The target is a transporter from Pseudomonadota, and the sequence used here may represent only one of its domains. The binding site spans several strands and their adjoining loops, together with a short helical stretch, and presents a mixture of charged, polar and nonpolar side chains.

Target sequence: MHRPLCRLALLLLALSSLQAHAGRPLGTDDAATVGDKQCQLEAWYERTQDTRAWVASPACGLGEFELGLEASETKLPEAQKESAQSLALKWAPEVLKFGPVGFGAKLWTGRARVYPAAEEAWEGYRPVENGALLLASWEITNGLNLHANLGNARDRVEQQNARLANLALAWDAHERVMLFAEAQYQQRAGTTQATGLRLWAIPEKFGIDLTAARVAGVRDSTTFSIGFGWYGLFGN

Starting design, a helical minibinder of 76 residues: MDEIDKRMGPGKTEELKQIIEELENHPDKDSKEVKEALKLARYLYRKGKEPSIPPEIAKKLRRQLRVYMEKIRKRQ

Structure prediction before any mutation:
């Protein structure tokens, strides 16, 4: 039995789910943007042992692209401190959507200022990383999404490449609750395993999230985070 | 088969040992910069041997150490 209304309903549900952004709290990127002419702000606090970080990450979309900035301050062991900034460009075109599956790409470049900075000219930022990811997202069923990334990061200080591979599963368990689990692999660094939840205070607009992550095989590597996402800025 | 080399690349354990020795024997070893660099290098060596520090944190600390070493070596 093939009813056009049933097929149309399935297509509409799939399209609606593909519009969802899987940004914060996941570290794995989704193959979707914040949306044309829309902006977002994500911010969080992380703690790993005696390391603490504060991060703010605004992004805006135009067409099938998303331009993001990230700024962070990290208090490190042994009284060290780092300020970092990154710029990211994400591309998630309609031509690369095939039903419930979508693809995209992301490029980023980052710079950091270490304290104390080394030289008189400017004690500021130096390039520390750039990279690229290929992105895939699959809506397995309504509210259940799988995300995968493959790519490479280049450490500009150590002049080393590292292959990246990420996988995440996200479940909209309730209108106001999203749960996730993910694994992020970086060559030599190993696999970071993470899980957490997002509580939507205002559905689709504002959520608060909590996460926990650890690096496999590294003792006392658990990172806790609390943060928020604020979506649909300046366009909704 | 060194744990530091596994996480950071070949030769990184020996490089760190050489930095520690260089700083321990430095003519200005009483200066704040040399003392801070030595403390950081020893921390990285100790924590790297035990894989008890997340790799991302270790990477950031290596950036700090590289900046110290550039400054210390340039003044000579």
């Amino acid at each position: 039995m093939h009813r056009p209304l049933c097929r149309l309903a399935l297509l509409l549900l799939a399209l609606s789910s593909l519009q969802a952004h899987a940004g914060r709290p996941l570290g794995t990127d989704d193959a979707a943007t914040v949306g044309d002419k829309q902006c977002q702000l994500e911010a969080w606090y992380e703690r790993t042992q005696d390391t603490r970080a504060w991060v703010a990450s605004p992004a805006c979309g135009l067409g099938e692209f998303e331009l993001g900035l990230e700024a962070s301050e990290t208090k490190l062991p042994e009284a060290q401190k780092e300020s970092a900034q990154s710029l990211a460009l994400k591309w998630a075109p309609e031509v690369l959507k095939f039903g419930p599956v979508g693809f995209g790409a992301k490029l980023w470049t980052g710079r950091a200022r270490v304290y104390p900075a080394a030289e008189e000219a400017w004690e500021g930022y130096r390039p520390v990383e750039n990279g690229a990811l290929l992105l895939a997202s699959w809506e397995i069923t309504n509210g259940l999404n799988l995300h995968a990334n493959l790519g490479n990061a280049r450490d500009r200080v150590e002049q080393q490449n590292a292959r990246l591979a990420n996988l995440a599963l996200a479940w909209d368990a309730h209108e106001r609750v999203m749960l996730f689990a993910e694994a992020q692999y970086q060559q030599r660094a190993g696999t970071t395993q993470a899980t957490g939840l997002r509580l939507w205070a205002i559905p689709e607009k504002f959520g608060i999230d909590l996460t926990a992550a650890r690096v496999a095989g590294v003792r006392d590597s658990t990172t806790f985070s609390i943060g928020f996402g604020w979506y649909g800025l300046f366009g909704n | 088969m060194d744990e530091i080399d596994k996480r950071m690349g070949p030769g990184k354990t020996e490089e760190l040992k050489q930095i520690i020795e260089e700083l321990e024997n430095h003519p200005d070893k009483d200066s704040k910069e040399v003392k801070e660099a030595l403390k950081l290098a020893r921390y990285l060596y100790r924590k790297g041997k035990e894989p008890s520090i997340p790799p991302e944190i270790a990477k950031k600390l290596r950036r700090q150490l590289r900046v110290y070493m550039e400054k210390i070596r340039k003044r000579q």

All structures and effects described here are computed, and none has been confirmed by experiment. Each variant is compared with the incumbent, the best design up to that point.

## Variant E33L

Consider E33L: relative to the starting design, predicted affinity is raised. Glu33, in the binder's third helix, makes no steady contact, whereas leucine lightly touches the target's Ala118, Glu120 and Ala121. Binder Tyr68 also gains packing and a hydrogen bond with Ala118, although some contacts elsewhere lapse. Removing a negative charge near Glu120 and offering the alanines a nonpolar partner plausibly explains the gain. E33L is carried forward.

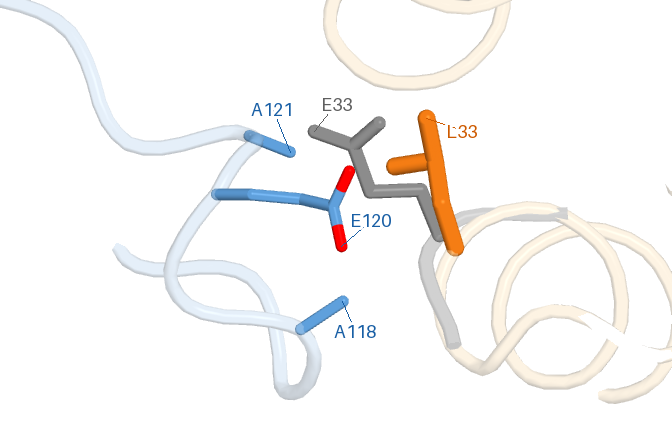
E33L beside Ala118, Glu120 and Ala121, with the old side chain gray, the new one orange and target residues blue. Here and below, any dashes link polar atoms that lie close in one sampled model; the discussion ignores those that don't recur across predictions.

## Variant Y68W

The Y68W mutation compromises predicted affinity. Tyr68, in the fourth helix, lies against the target's Pro116, Ala118 and Ala121 and hydrogen-bonds to the backbone of Ala117 and Ala118. Tryptophan retains only the Pro116 contact, suggesting that its larger ring fits this surface poorly. Tyrosine stays.

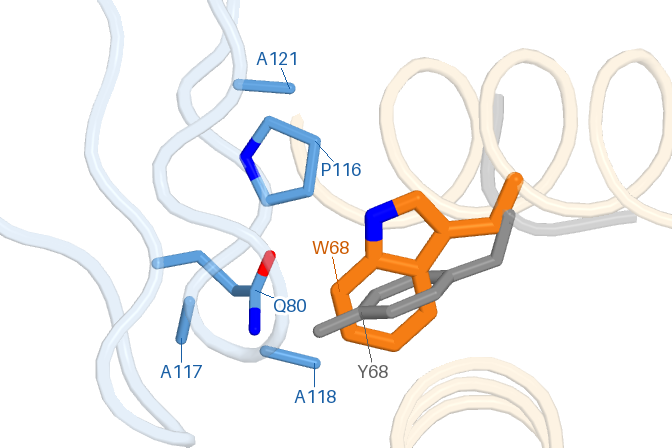
Y68W with target residues Gln80, Pro116, Ala117, Ala118 and Ala121.

## Variant R62M

What R62M does to modelled binding is strengthen it. Arg62, in the fourth helix, forms a salt bridge with the target's Glu158, which methionine only grazes. Elsewhere, binder Met8 recovers a backbone hydrogen bond to Gln160, Leu33 settles against Ala121, and Pro51 meets Val218. The benefit may be indirect, since the local contacts do not explain it. The incumbent now carries E33L+R62M.

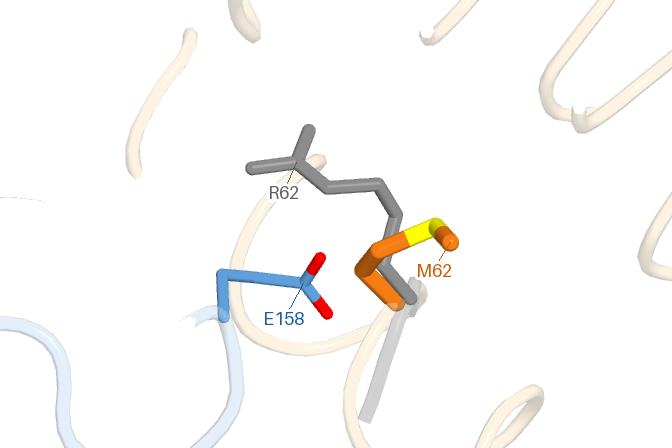
R62M beside the target's Glu158.

## Variant Q64V

For Q64V, computed binding is essentially unaltered. Gln64, in the fourth helix, rests on the target's Gln80 and Val114 and hydrogen-bonds to the Lys81 backbone. Valine cannot form that bond, but keeps the packing and adds Pro116, which may compensate. The mutation is not kept.

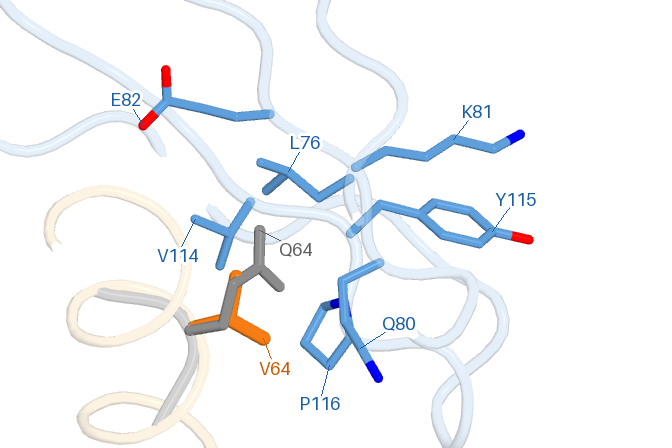
Q64V among target residues including Gln80, Lys81, Val114 and Pro116.

## Variant R7N

The R7N variant is predicted to associate less readily than the incumbent. From the first helix, Arg7 hydrogen-bonds to the backbone of the target's Ala189 and Ala216 and lies against Val218. The shorter asparagine merely brushes Arg188, and binder Met8, Glu50 and Pro51 also lose contacts. Arginine's reach and hydrogen-bond donors appear to secure this region, and it is retained.

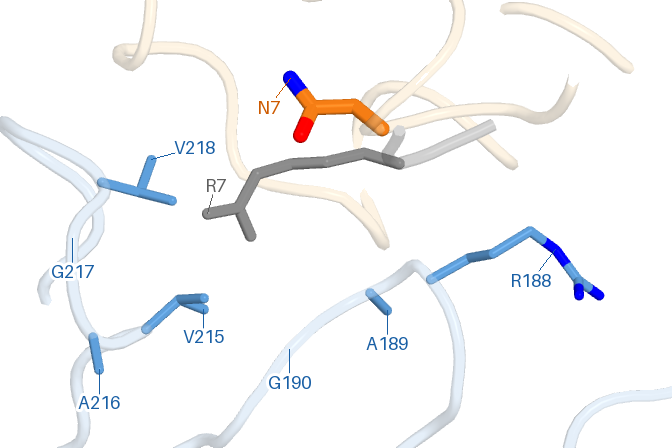
R7N with target residues including Arg188, Ala189, Ala216 and Val218.

## Variant K6R

For predicted binding, K6R is inconsequential. Lysine and arginine at this first-helix position carry the same charge, and each makes only marginal contact with the target's Arg188. The incumbent stands.

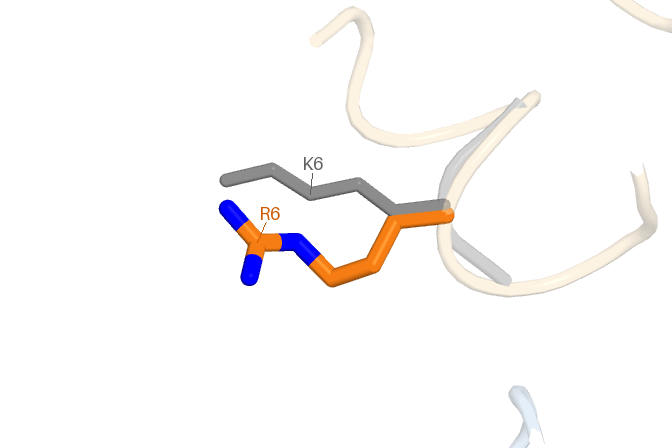
K6R, with no target residue close enough to be drawn.

## Variant E70R

With E70R, predicted affinity is neither raised nor lowered. Glu70, in the fourth helix, pairs with the target's Arg126 but sits near the like-charged Glu123. Arginine pairs with Glu123 instead. With both charges on offer, the exchange of partners seems roughly even, and Glu70 remains.

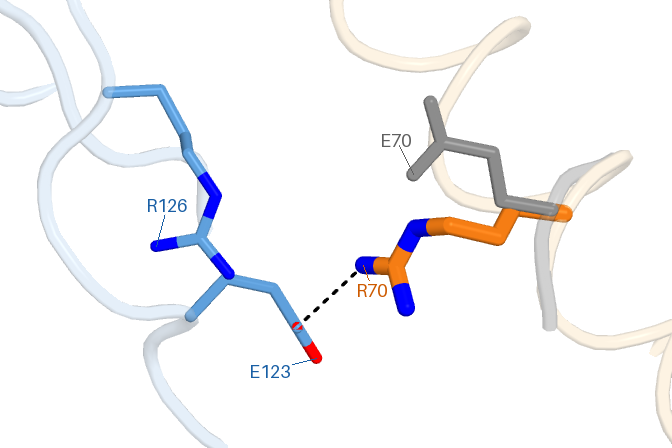
E70R with the target's Glu123 and Arg126.

## Variant L33I

The L33I mutation preserves computed affinity. The incumbent's leucine contacts the target's Glu120 and Ala121, and isoleucine adds Ala118 without evident benefit. Either branched nonpolar side chain appears adequate, and leucine is kept.

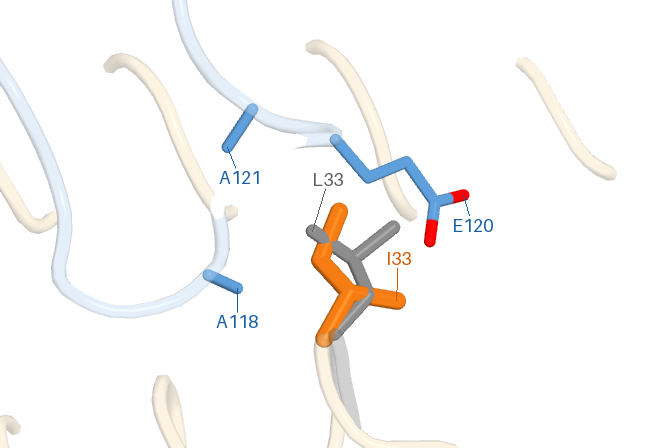
L33I beside the target's Ala118, Glu120 and Ala121.

## Variant Q64Y

Q64Y greatly weakens modelled binding. Tyrosine keeps the target's Val114 but exchanges Gln80 and the Lys81 backbone for Leu76 and Glu82, hydrogen-bonding to the latter. Binder Arg7, Pro51 and Lys59 lose contacts with Ala216, Val218 and Glu129, respectively. Because valine also forfeits the Lys81 bond without penalty, the likelier cause is a bulky ring disturbing how the binder sits. The variant is discarded.

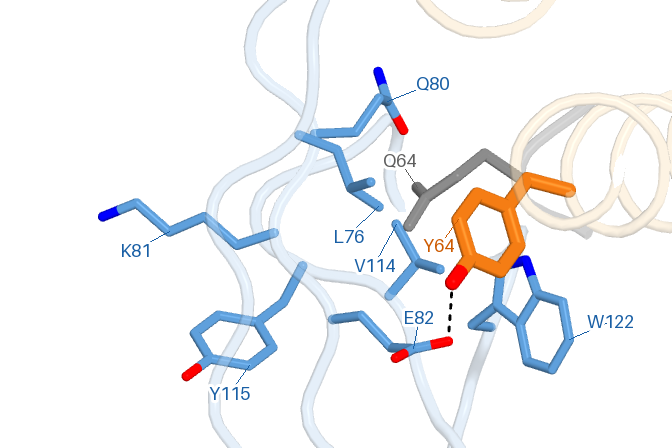
Q64Y among target residues including Leu76, Gln80, Lys81, Glu82 and Val114.

## Variant K6Y

The computed result for K6Y is weaker binding. Like lysine, tyrosine only skims the target's Arg188, so its own contacts offer no explanation. However, binder Arg7 loses its bond to Ala216 and Pro51 leaves Val218, hinting that the ring unsettles its surroundings. Lys6 stays.

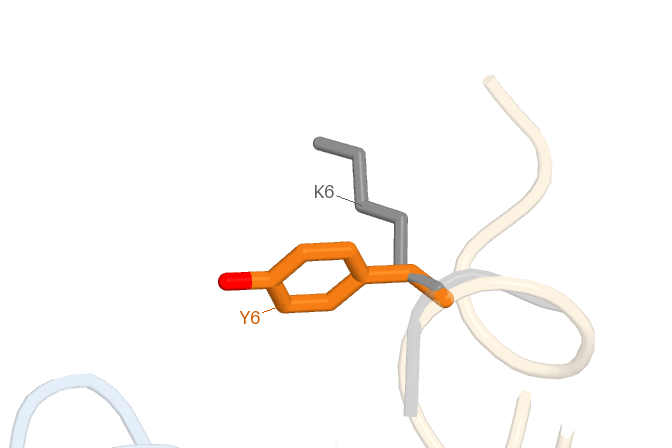
K6Y, with no target residue near enough to appear.

## Variant K6S

The K6S variant is expected to associate about as readily as the incumbent. Serine is as peripheral to the target's Arg188 as lysine, so position 6 apparently needs neither length nor charge. Binder Pro51 again leaves Val218, which suggests that this loss alone does not account for the tyrosine result. The incumbent is unchanged.

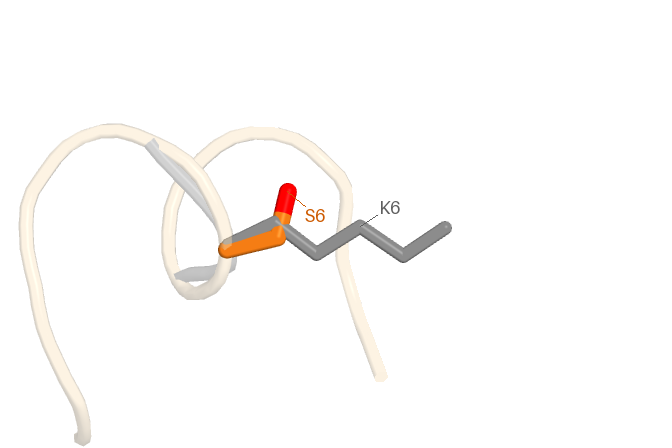
K6S, with no target residue within drawing distance.

## Variant Q64L

For modelled binding, Q64L makes little difference. Like valine, leucine gives up glutamine's bond to the target's Lys81 and contacts Gln80, Val114 and Pro116. Binder Leu40 and Tyr43 lose their packing, while Lys39 gains a salt bridge to Glu78 and Lys60 reaches Thr74. The position seems to tolerate moderate aliphatic side chains, but glutamine remains.

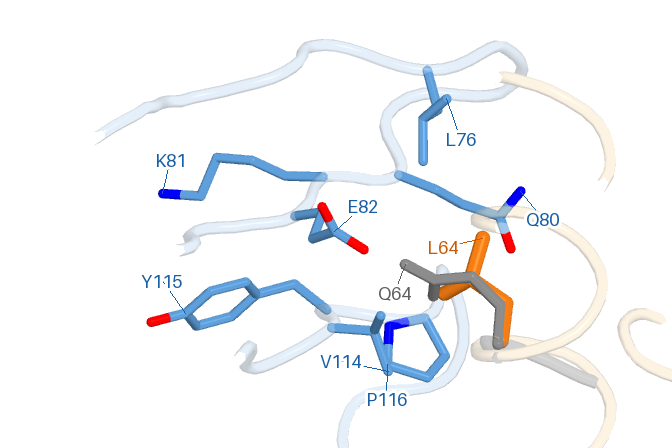
Q64L among target residues including Gln80, Lys81, Val114 and Pro116.

## Variant Y68F

Consider Y68F: predicted affinity is much the same. Without the hydroxyl, the hydrogen bonds to the target's Gln80, Ala117 and Ala118 disappear, yet the ring still covers Pro116, Ala118 and Ala121. Read alongside Y68W, this implies that ring fit matters more than hydrogen bonding. Tyr68 is retained.

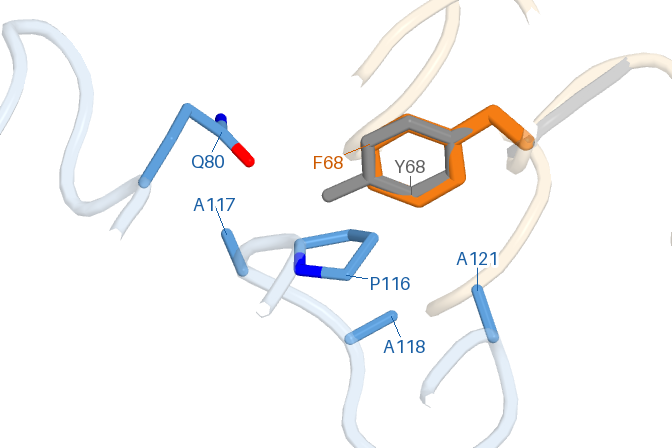
Y68F with target residues Gln80, Pro116, Ala117, Ala118 and Ala121.

## Variant E50I

The E50I mutation spares predicted affinity. Glu50, at the end of the third helix, forms a salt bridge with the target's Arg219, and isoleucine packs against that arginine instead. Contacts around Glu120 and Ala121 also rearrange, with binder Lys32 gaining a salt bridge to Glu120. The charge pair at position 50 appears replaceable, but the mutation is not adopted.

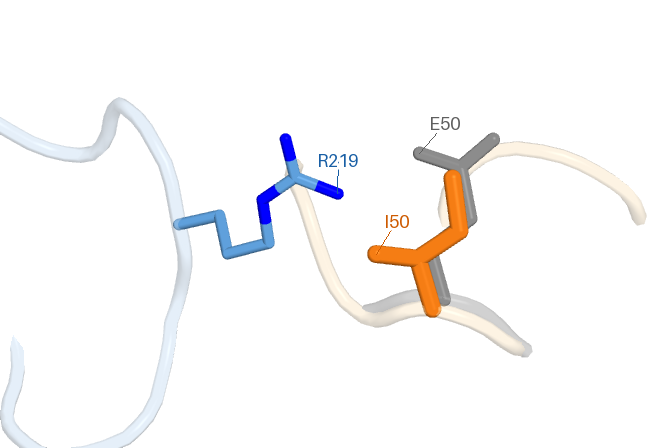
E50I beside the target's Arg219.

## Variant G9S

G9S lowers modelled affinity. Gly9, in the loop after the first helix, lightly touches the target's Gln160 and Arg188, whereas serine makes no steady contact. Binder Met8 loses its bond to Gln160, Glu50 its salt bridge to Arg219, and Pro51 its packing on Val218. Glycine may permit a backbone turn that serine disfavors, and it stays.

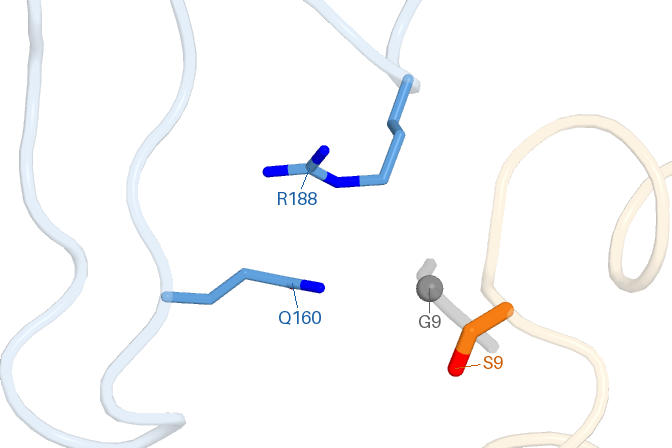
G9S with the target's Gln160 and Arg188.

## What the predictions favor

The best design is E33L+R62M, with a confidently modelled interface and predicted binding far better than that of the starting design.

Final sequence: MDEIDKRMGPGKTEELKQIIEELENHPDKDSKLVKEALKLARYLYRKGKEPSIPPEIAKKLMRQLRVYMEKIRKRQ

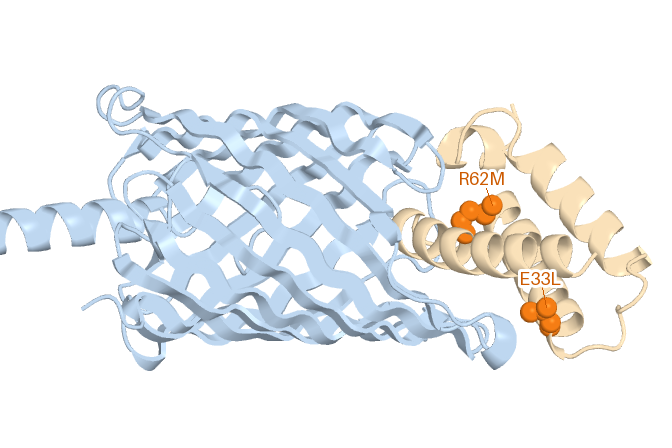
The final complex, with the target pale blue, the binder pale orange and the side chains that differ from the start as orange spheres.

The binder's fourth helix supplies much of the modelled interface. Ile57 and Leu61 cover the target surface around Pro77, while Lys59, Lys60, Arg63 and Arg66 pair with the target's Glu129, Glu82 and Glu158. These binder positions are not varied, so their importance is inferred from contacts alone.

Among the binder positions tested, the predictions favor leucine or isoleucine at 33, facing the target's Glu120 and Ala121, and methionine over arginine at 62. They favor tyrosine or phenylalanine at 68, against the stretch from Pro116 to Ala121, and glutamine, valine or leucine at 64, against Gln80 and Val114. Arg7, which reaches the target backbone, and Gly9 are best preserved. There is latitude at 6 (lysine, arginine or serine), 50 (glutamate or isoleucine) and 70 (either charge). The substitutions to avoid are asparagine at 7, serine at 9, and larger rings: tryptophan at 68, tyrosine at 6 and, above all, tyrosine at 64.